The starting design is a nanobody (VHH) whose CDR3 loop lies along a strand of its target, an ApbE family lipoprotein from Desulfovibrionales. All structures and binding effects described here are computed, not measured.

Target sequence: MMDQPHLDPVRDYRRRTARRPGEHSFQVVVAQTDLYVTAQHDLARDMADYVSELRAGLSTYLLLHPDFQRSLTPVAAGPDAPAIAQDMAEAATRFGVGPMAAVAGAFAQAVADRFVGRSPELLVENGGDVYLHGKKERLVALLAKPVEGARLALRFDAASLPAAVCASSATVGPSLSLGRADMVTVVADRGAVADAAATALANLLVTAEDMEGVLAAAKGMARRGVRGVFVQLGDLVGLIGELDLVALE

Starting design: DVQLVESGGGLVQPGGSLRLSCAASGFTVSSYTMGWFRQAPGKEREFIGAISGGSGSTYYADSEQGRFTISRDNSKNTLYLQMNSLRPEDTAVYYCAKSNLPNFIAVFSELYDYWGQGTLVTVSS

Residues are numbered sequentially along each chain, not by an antibody scheme. The backbone of binder I105 and V107 hydrogen-bonds to the target's backbone at D235 and V237. Around this pairing, binder F104, F108, E110 and L111 cover a largely hydrophobic surface, while S55 and N103 reach the target loop containing V147 and E148. Binder Y59 rests on target L236, and framework residue D62 sits near the like charge of target E209.

## Mutant 1

What does S55N+N103W+I105H, spanning CDR2 and CDR3, do to the starting design?

It makes binding far less likely, by the model. Binder S55 and N103 originally hydrogen-bond to target E148 and the V147 backbone, respectively, and I105 lies against target D235 and L236. The mutant has no reliable placement, and any of the mutations could be responsible.

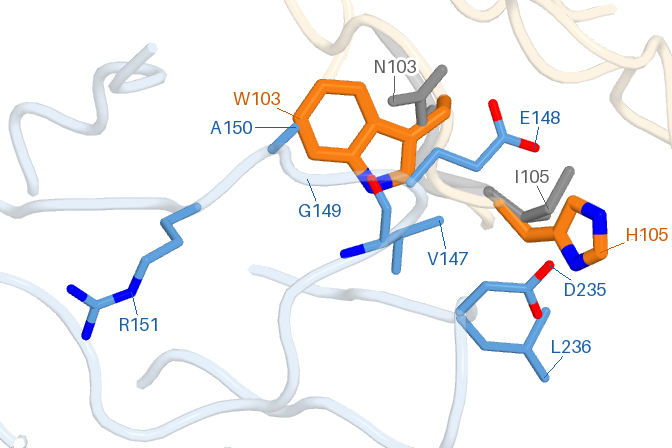
N103W+I105H overlaid on the earlier pose near target V147, E148, D235 and L236, with old side chains gray, new ones orange and target residues blue. Here and below, any dashes link polar atoms that lie close in one sampled model; the description keeps to bonds found in a majority of the models.

## Mutant 2

How does S57L+L101T+N103K compare with the starting design?

It scores far below it, with no dependable binding position. Binder S57 and L101 only graze the target to begin with, whereas N103 hydrogen-bonds to the backbone of target V147. That makes the long, charged lysine a suspect, though its effect is not isolated.

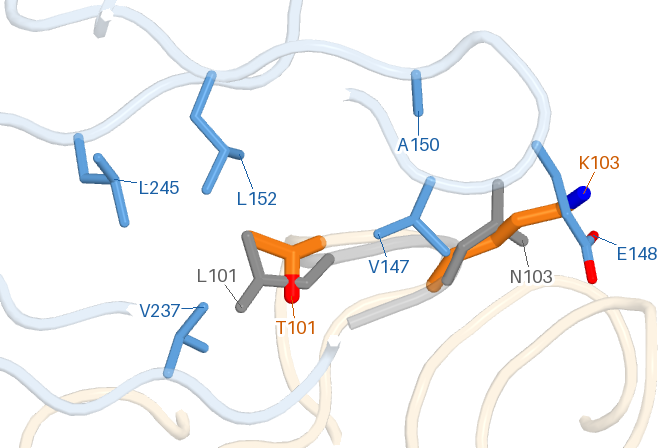
N103K+L101T overlaid on the earlier pose, near target V147, E148, L152 and V237.

## Mutant 3

What happens with N103I alone?

This mutation is expected to reduce affinity sharply. An isoleucine side chain cannot form hydrogen bonds as asparagine can, and it adds branching close to the backbone. The binder no longer docks convincingly, which suggests that a small polar residue suits this spot beside target V147 and E148.

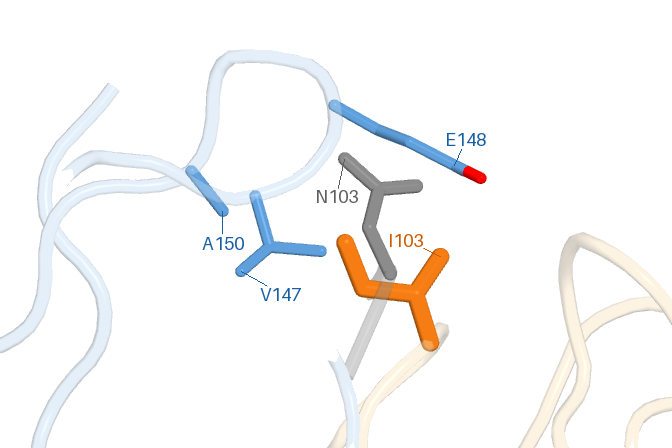
N103I beside target V147, E148 and A150.

## Mutant 4

Is T33Y+P102G+S109P, in CDR1 and CDR3, favorable or unfavorable?

It is computed to be strongly unfavorable, so the starting design stays. Before mutation, binder P102 just brushes target A150, and T33 and S109 have no lasting contact. Contacts therefore do not explain why the pose becomes uncertain, although removing one proline and adding another could reshape CDR3.

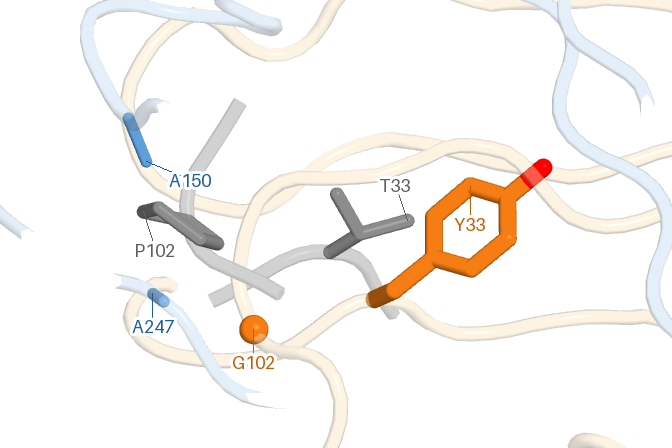
T33Y+P102G with target A150 and A247.

## Mutant 5

How does the interface respond to L101F+F104L+E110G, all in CDR3?

The modelled interface improves greatly, and this becomes the best design so far. Binder F101 settles against target A150, where leucine only skimmed L152, V237 and L245. The smaller L104 keeps target V147 and V237, adds D235, and releases A150, L152 and Q232. G110 gives up the glutamate's packing against target L239 and I240 and its hydrogen bond to the G241 backbone.

The whole pose shifts. Binder F108 gains target V237 and G238, and binder D62 leaves target E209 for E212, while the original hydrogen bonds of binder S55 and N103 disappear. A better hydrophobic fit may outweigh those losses, but no single mutation can take the credit. All three are carried forward.

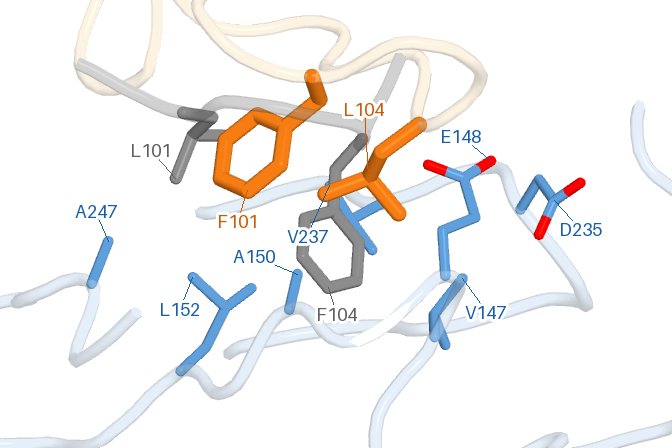
F104L+L101F among target V147, A150, L152, D235 and V237.

## Mutant 6

What is the effect of P102G on this new design?

The mutant scores far below the best design so far and cannot be placed with confidence. Binder P102 has only a glancing contact with target E148, so lost packing is an unlikely explanation. Proline restricts the backbone and glycine frees it, so CDR3 may depend on stiffness here.

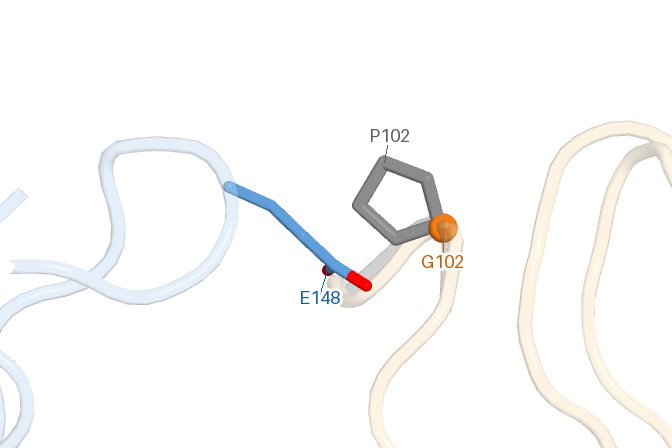
P102G overlaid on the earlier pose, beside target E148.

## Mutant 7

Does Y59W+L104K+A106V make binding more or less likely?

Binding is much less likely, by the model, and no clear pose emerges. Lysine brings a charge to where binder L104 meets target V147, V237 and D235, a mostly nonpolar setting. The other mutations enlarge binder Y59, which hydrogen-bonds to the target A208 backbone, and A106, which lightly meets target V237. Buried charge or crowding could be at fault.

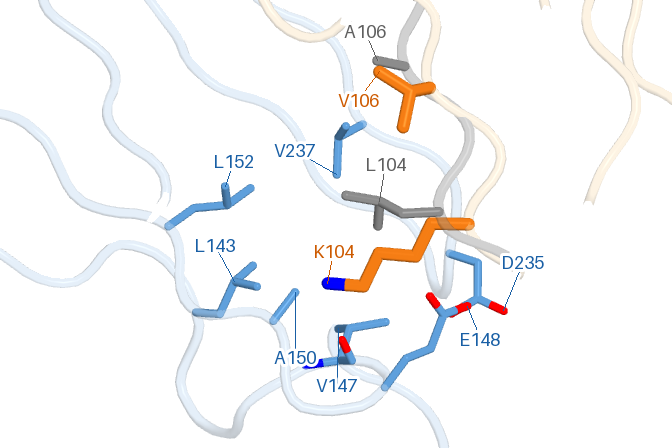
L104K+A106V overlaid on the earlier pose, near target V147, D235 and V237.

## Mutant 8

What follows when Y59T+F101K+F108N replaces three aromatic side chains?

The modelled interface deteriorates severely. In the best design so far, binder Y59 covers target A208 and L236, F101 covers A150, and F108 covers V237, G238, L239 and L245. Polar or charged replacements probably match these nonpolar surfaces poorly, although the mutant's structure is too uncertain to show it.

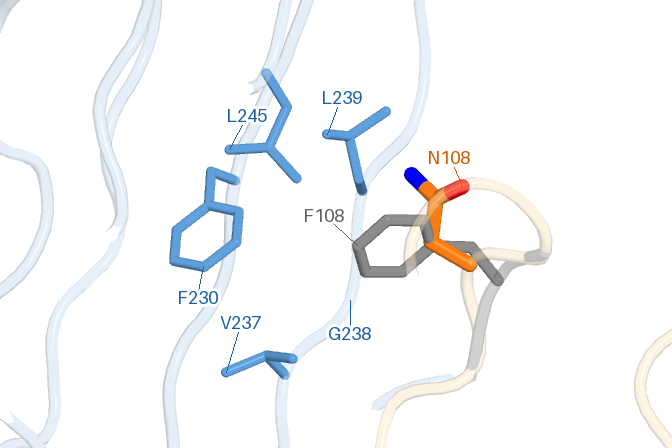
F108N overlaid on the earlier pose, with target F230, V237, G238, L239 and L245.

## Mutant 9

How does F101M fare, exchanging one hydrophobic residue for another?

A large reduction in affinity is expected. Binder F101 rests on target A150, and with methionine the complex has no well-defined arrangement. A rigid ring may support the shifted pose better than a flexible chain. Any such preference seems to depend on context, since the starting design docks with leucine here.

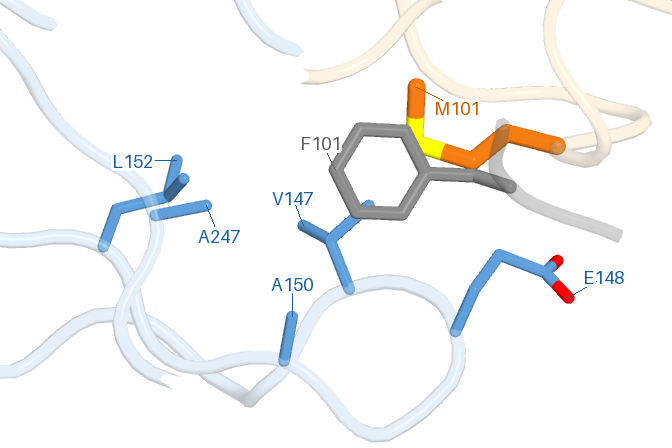
F101M near target V147, E148, A150 and L152.

## Mutant 10

Where does I105V+V107F+L111I stand against the best design so far?

It scores below it, plainly but not drastically. Binder V105 keeps its contact with target L236, and the backbone hydrogen bonds of positions 105 and 107 survive. The larger F107 adds target M211, E212 and L215, but I111 loses leucine's hold on target L152 and L245. That loss may outweigh the new helix contacts, or the ring itself may fit awkwardly.

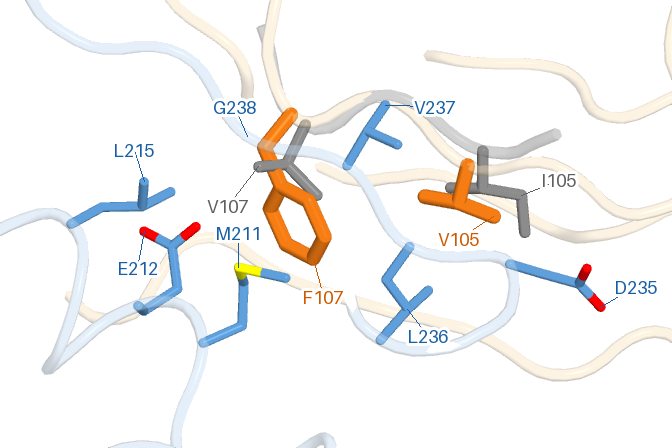
V107F+I105V with target M211, E212, L215, L236 and V237.

## Mutant 11

What comes of Y59V+F101M+F108L, which swaps rings for other nonpolar groups?

The combination is computed to be highly unfavorable, leaving no trustworthy pose. Valine lacks the hydroxyl that binder Y59 can offer the target A208 backbone, and leucine has less surface than F108 to lay over target V237 through L239. F101M is already damaging alone, however, so the other two cannot be judged.

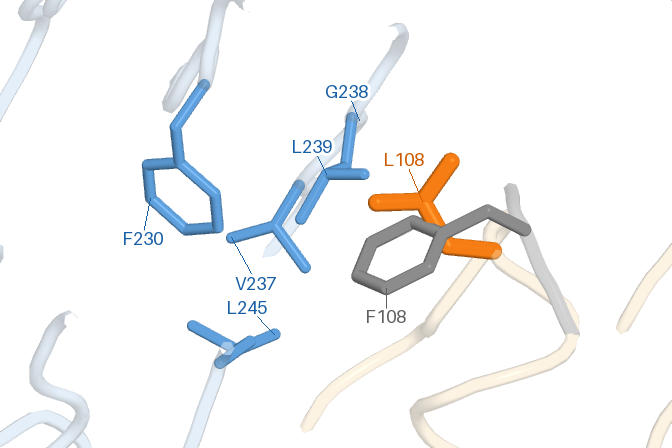
F108L overlaid on the earlier pose, near target V237, G238, L239 and L245.

## Mutant 12

What does F108H do by substituting a different ring?

By the model, it leaves the binder far less likely to bind. Binder F108 lies over target G238, whose lack of a side chain leaves room among V237, L239 and L245. Histidine is smaller and more polar, and yields no settled pose, suggesting that this patch needs hydrophobic bulk and that a ring is not enough.

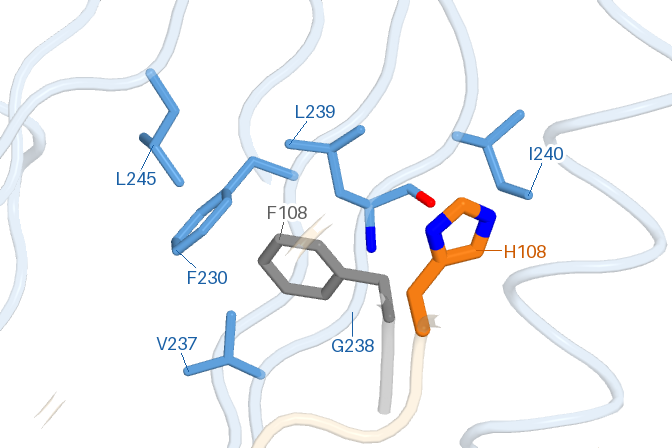
F108H among target F230, V237, G238, L239 and L245.

## Mutant 13

Is P102G+L104Y+F108H expected to enhance or reduce affinity?

It is expected to reduce affinity greatly, and the binder's position is unresolved. Tyrosine might crowd the spot that binder L104 fills beside target V147, D235 and V237, though phenylalanine fits in the starting pose. P102G and F108H each do comparable harm alone, so the result shows only that tyrosine does not rescue them.

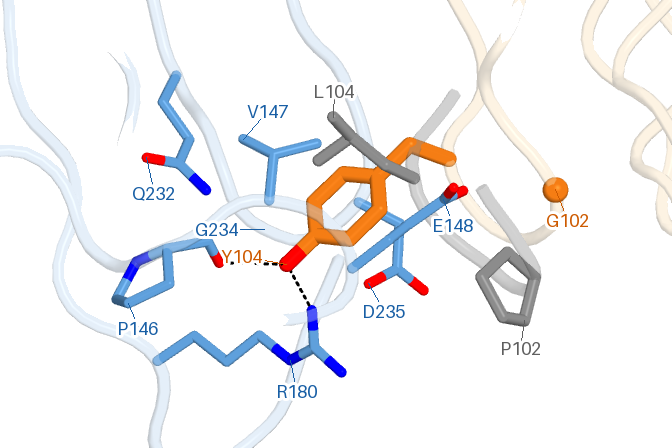
L104Y+P102G near target V147, E148, Q232 and D235.

## Mutant 14

What does S109P do on its own?

The modelled interface improves, making this the best design so far, and S109P is carried forward. Neither serine nor proline is in steady contact with the target, but binder F101 gains a contact with target E148. Proline may help by steadying CDR3 next to F108. The same mutation appears in mutant 4, with other mutations and on a different design, so a poor combination need not condemn each member.

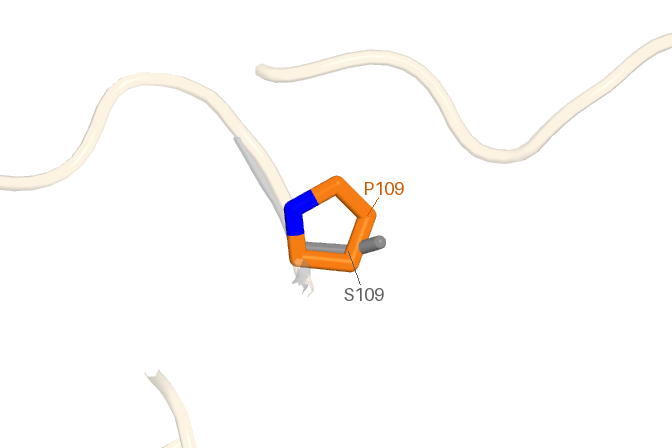
S109P, with no target residue close enough to be drawn.

## Mutant 15

How does the design respond to F108D?

It scores far below the best design so far, without a credible docked structure. Aspartate is short and negatively charged, whereas binder F108 spreads across target V237, G238, L239 and L245. The likely costs are lost packing and a charge stripped of water with no partner to compensate.

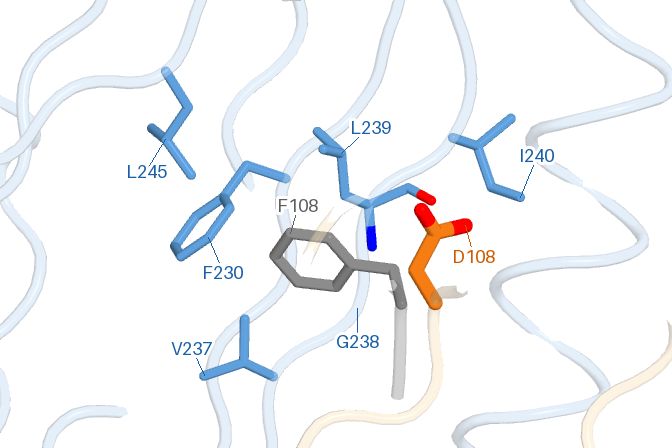
F108D with target F230, V237, G238, L239 and L245.

## Mutant 16

What is the result of A106N, in the middle of CDR3?

It is computed to be very unfavorable and is not kept. Binder A106 makes only faint contact with target V237, which hardly explains the loss of a reliable pose. It does sit between the backbone-pairing residues I105 and V107, so a larger, polar side chain may disturb their alignment.

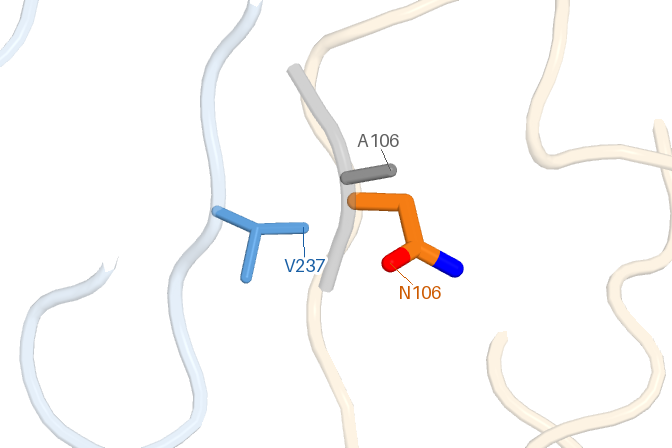
A106N overlaid on the earlier pose, beside target V237.

## What the target favors

The best design overall is mutant 14, which carries L101F+F104L+S109P+E110G. It scores far above the starting design, and its interface is predicted with confidence.

Final design: DVQLVESGGGLVQPGGSLRLSCAASGFTVSSYTMGWFRQAPGKEREFIGAISGGSGSTYYADSEQGRFTISRDNSKNTLYLQMNSLRPEDTAVYYCAKSNFPNLIAVFPGLYDYWGQGTLVTVSS

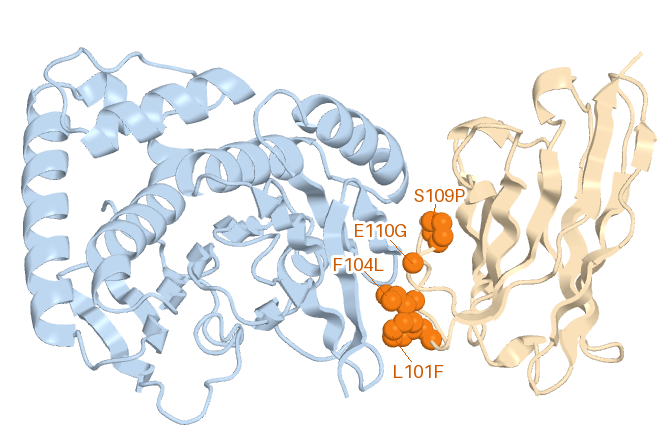
The whole final complex, with the target pale blue, the binder pale orange and the side chains that differ from the start as orange spheres.

The predictions favor a CDR3 that pairs its backbone with target D235 and V237 through binder I105 and V107, whose branched nonpolar side chains rest on target L236 alongside Y59. Hydrophobic residues flank this pairing: binder L104 against target V147 and V237, F108 over G238 and its neighbors, and L111 against L152 and L245. The evidence is firmest for phenylalanine at 108, since positions 59, 104, 105, 107 and 111 change only in combinations.

At the target loop, the predictions favor a ring at binder 101, proline at 102 and a small polar asparagine at 103. In the final design, F101 and P102 press against target E148, while the backbone of N103 and L104 hydrogen-bonds to it. A small alanine at 106 and proline at 109 are also preferred, probably for the shape they give CDR3.

By the model, the changes to avoid in the binder are polarity or charge at 108, glycine at 102, a flexible methionine at 101, a branched hydrophobic residue at 103 and a larger polar residue at 106.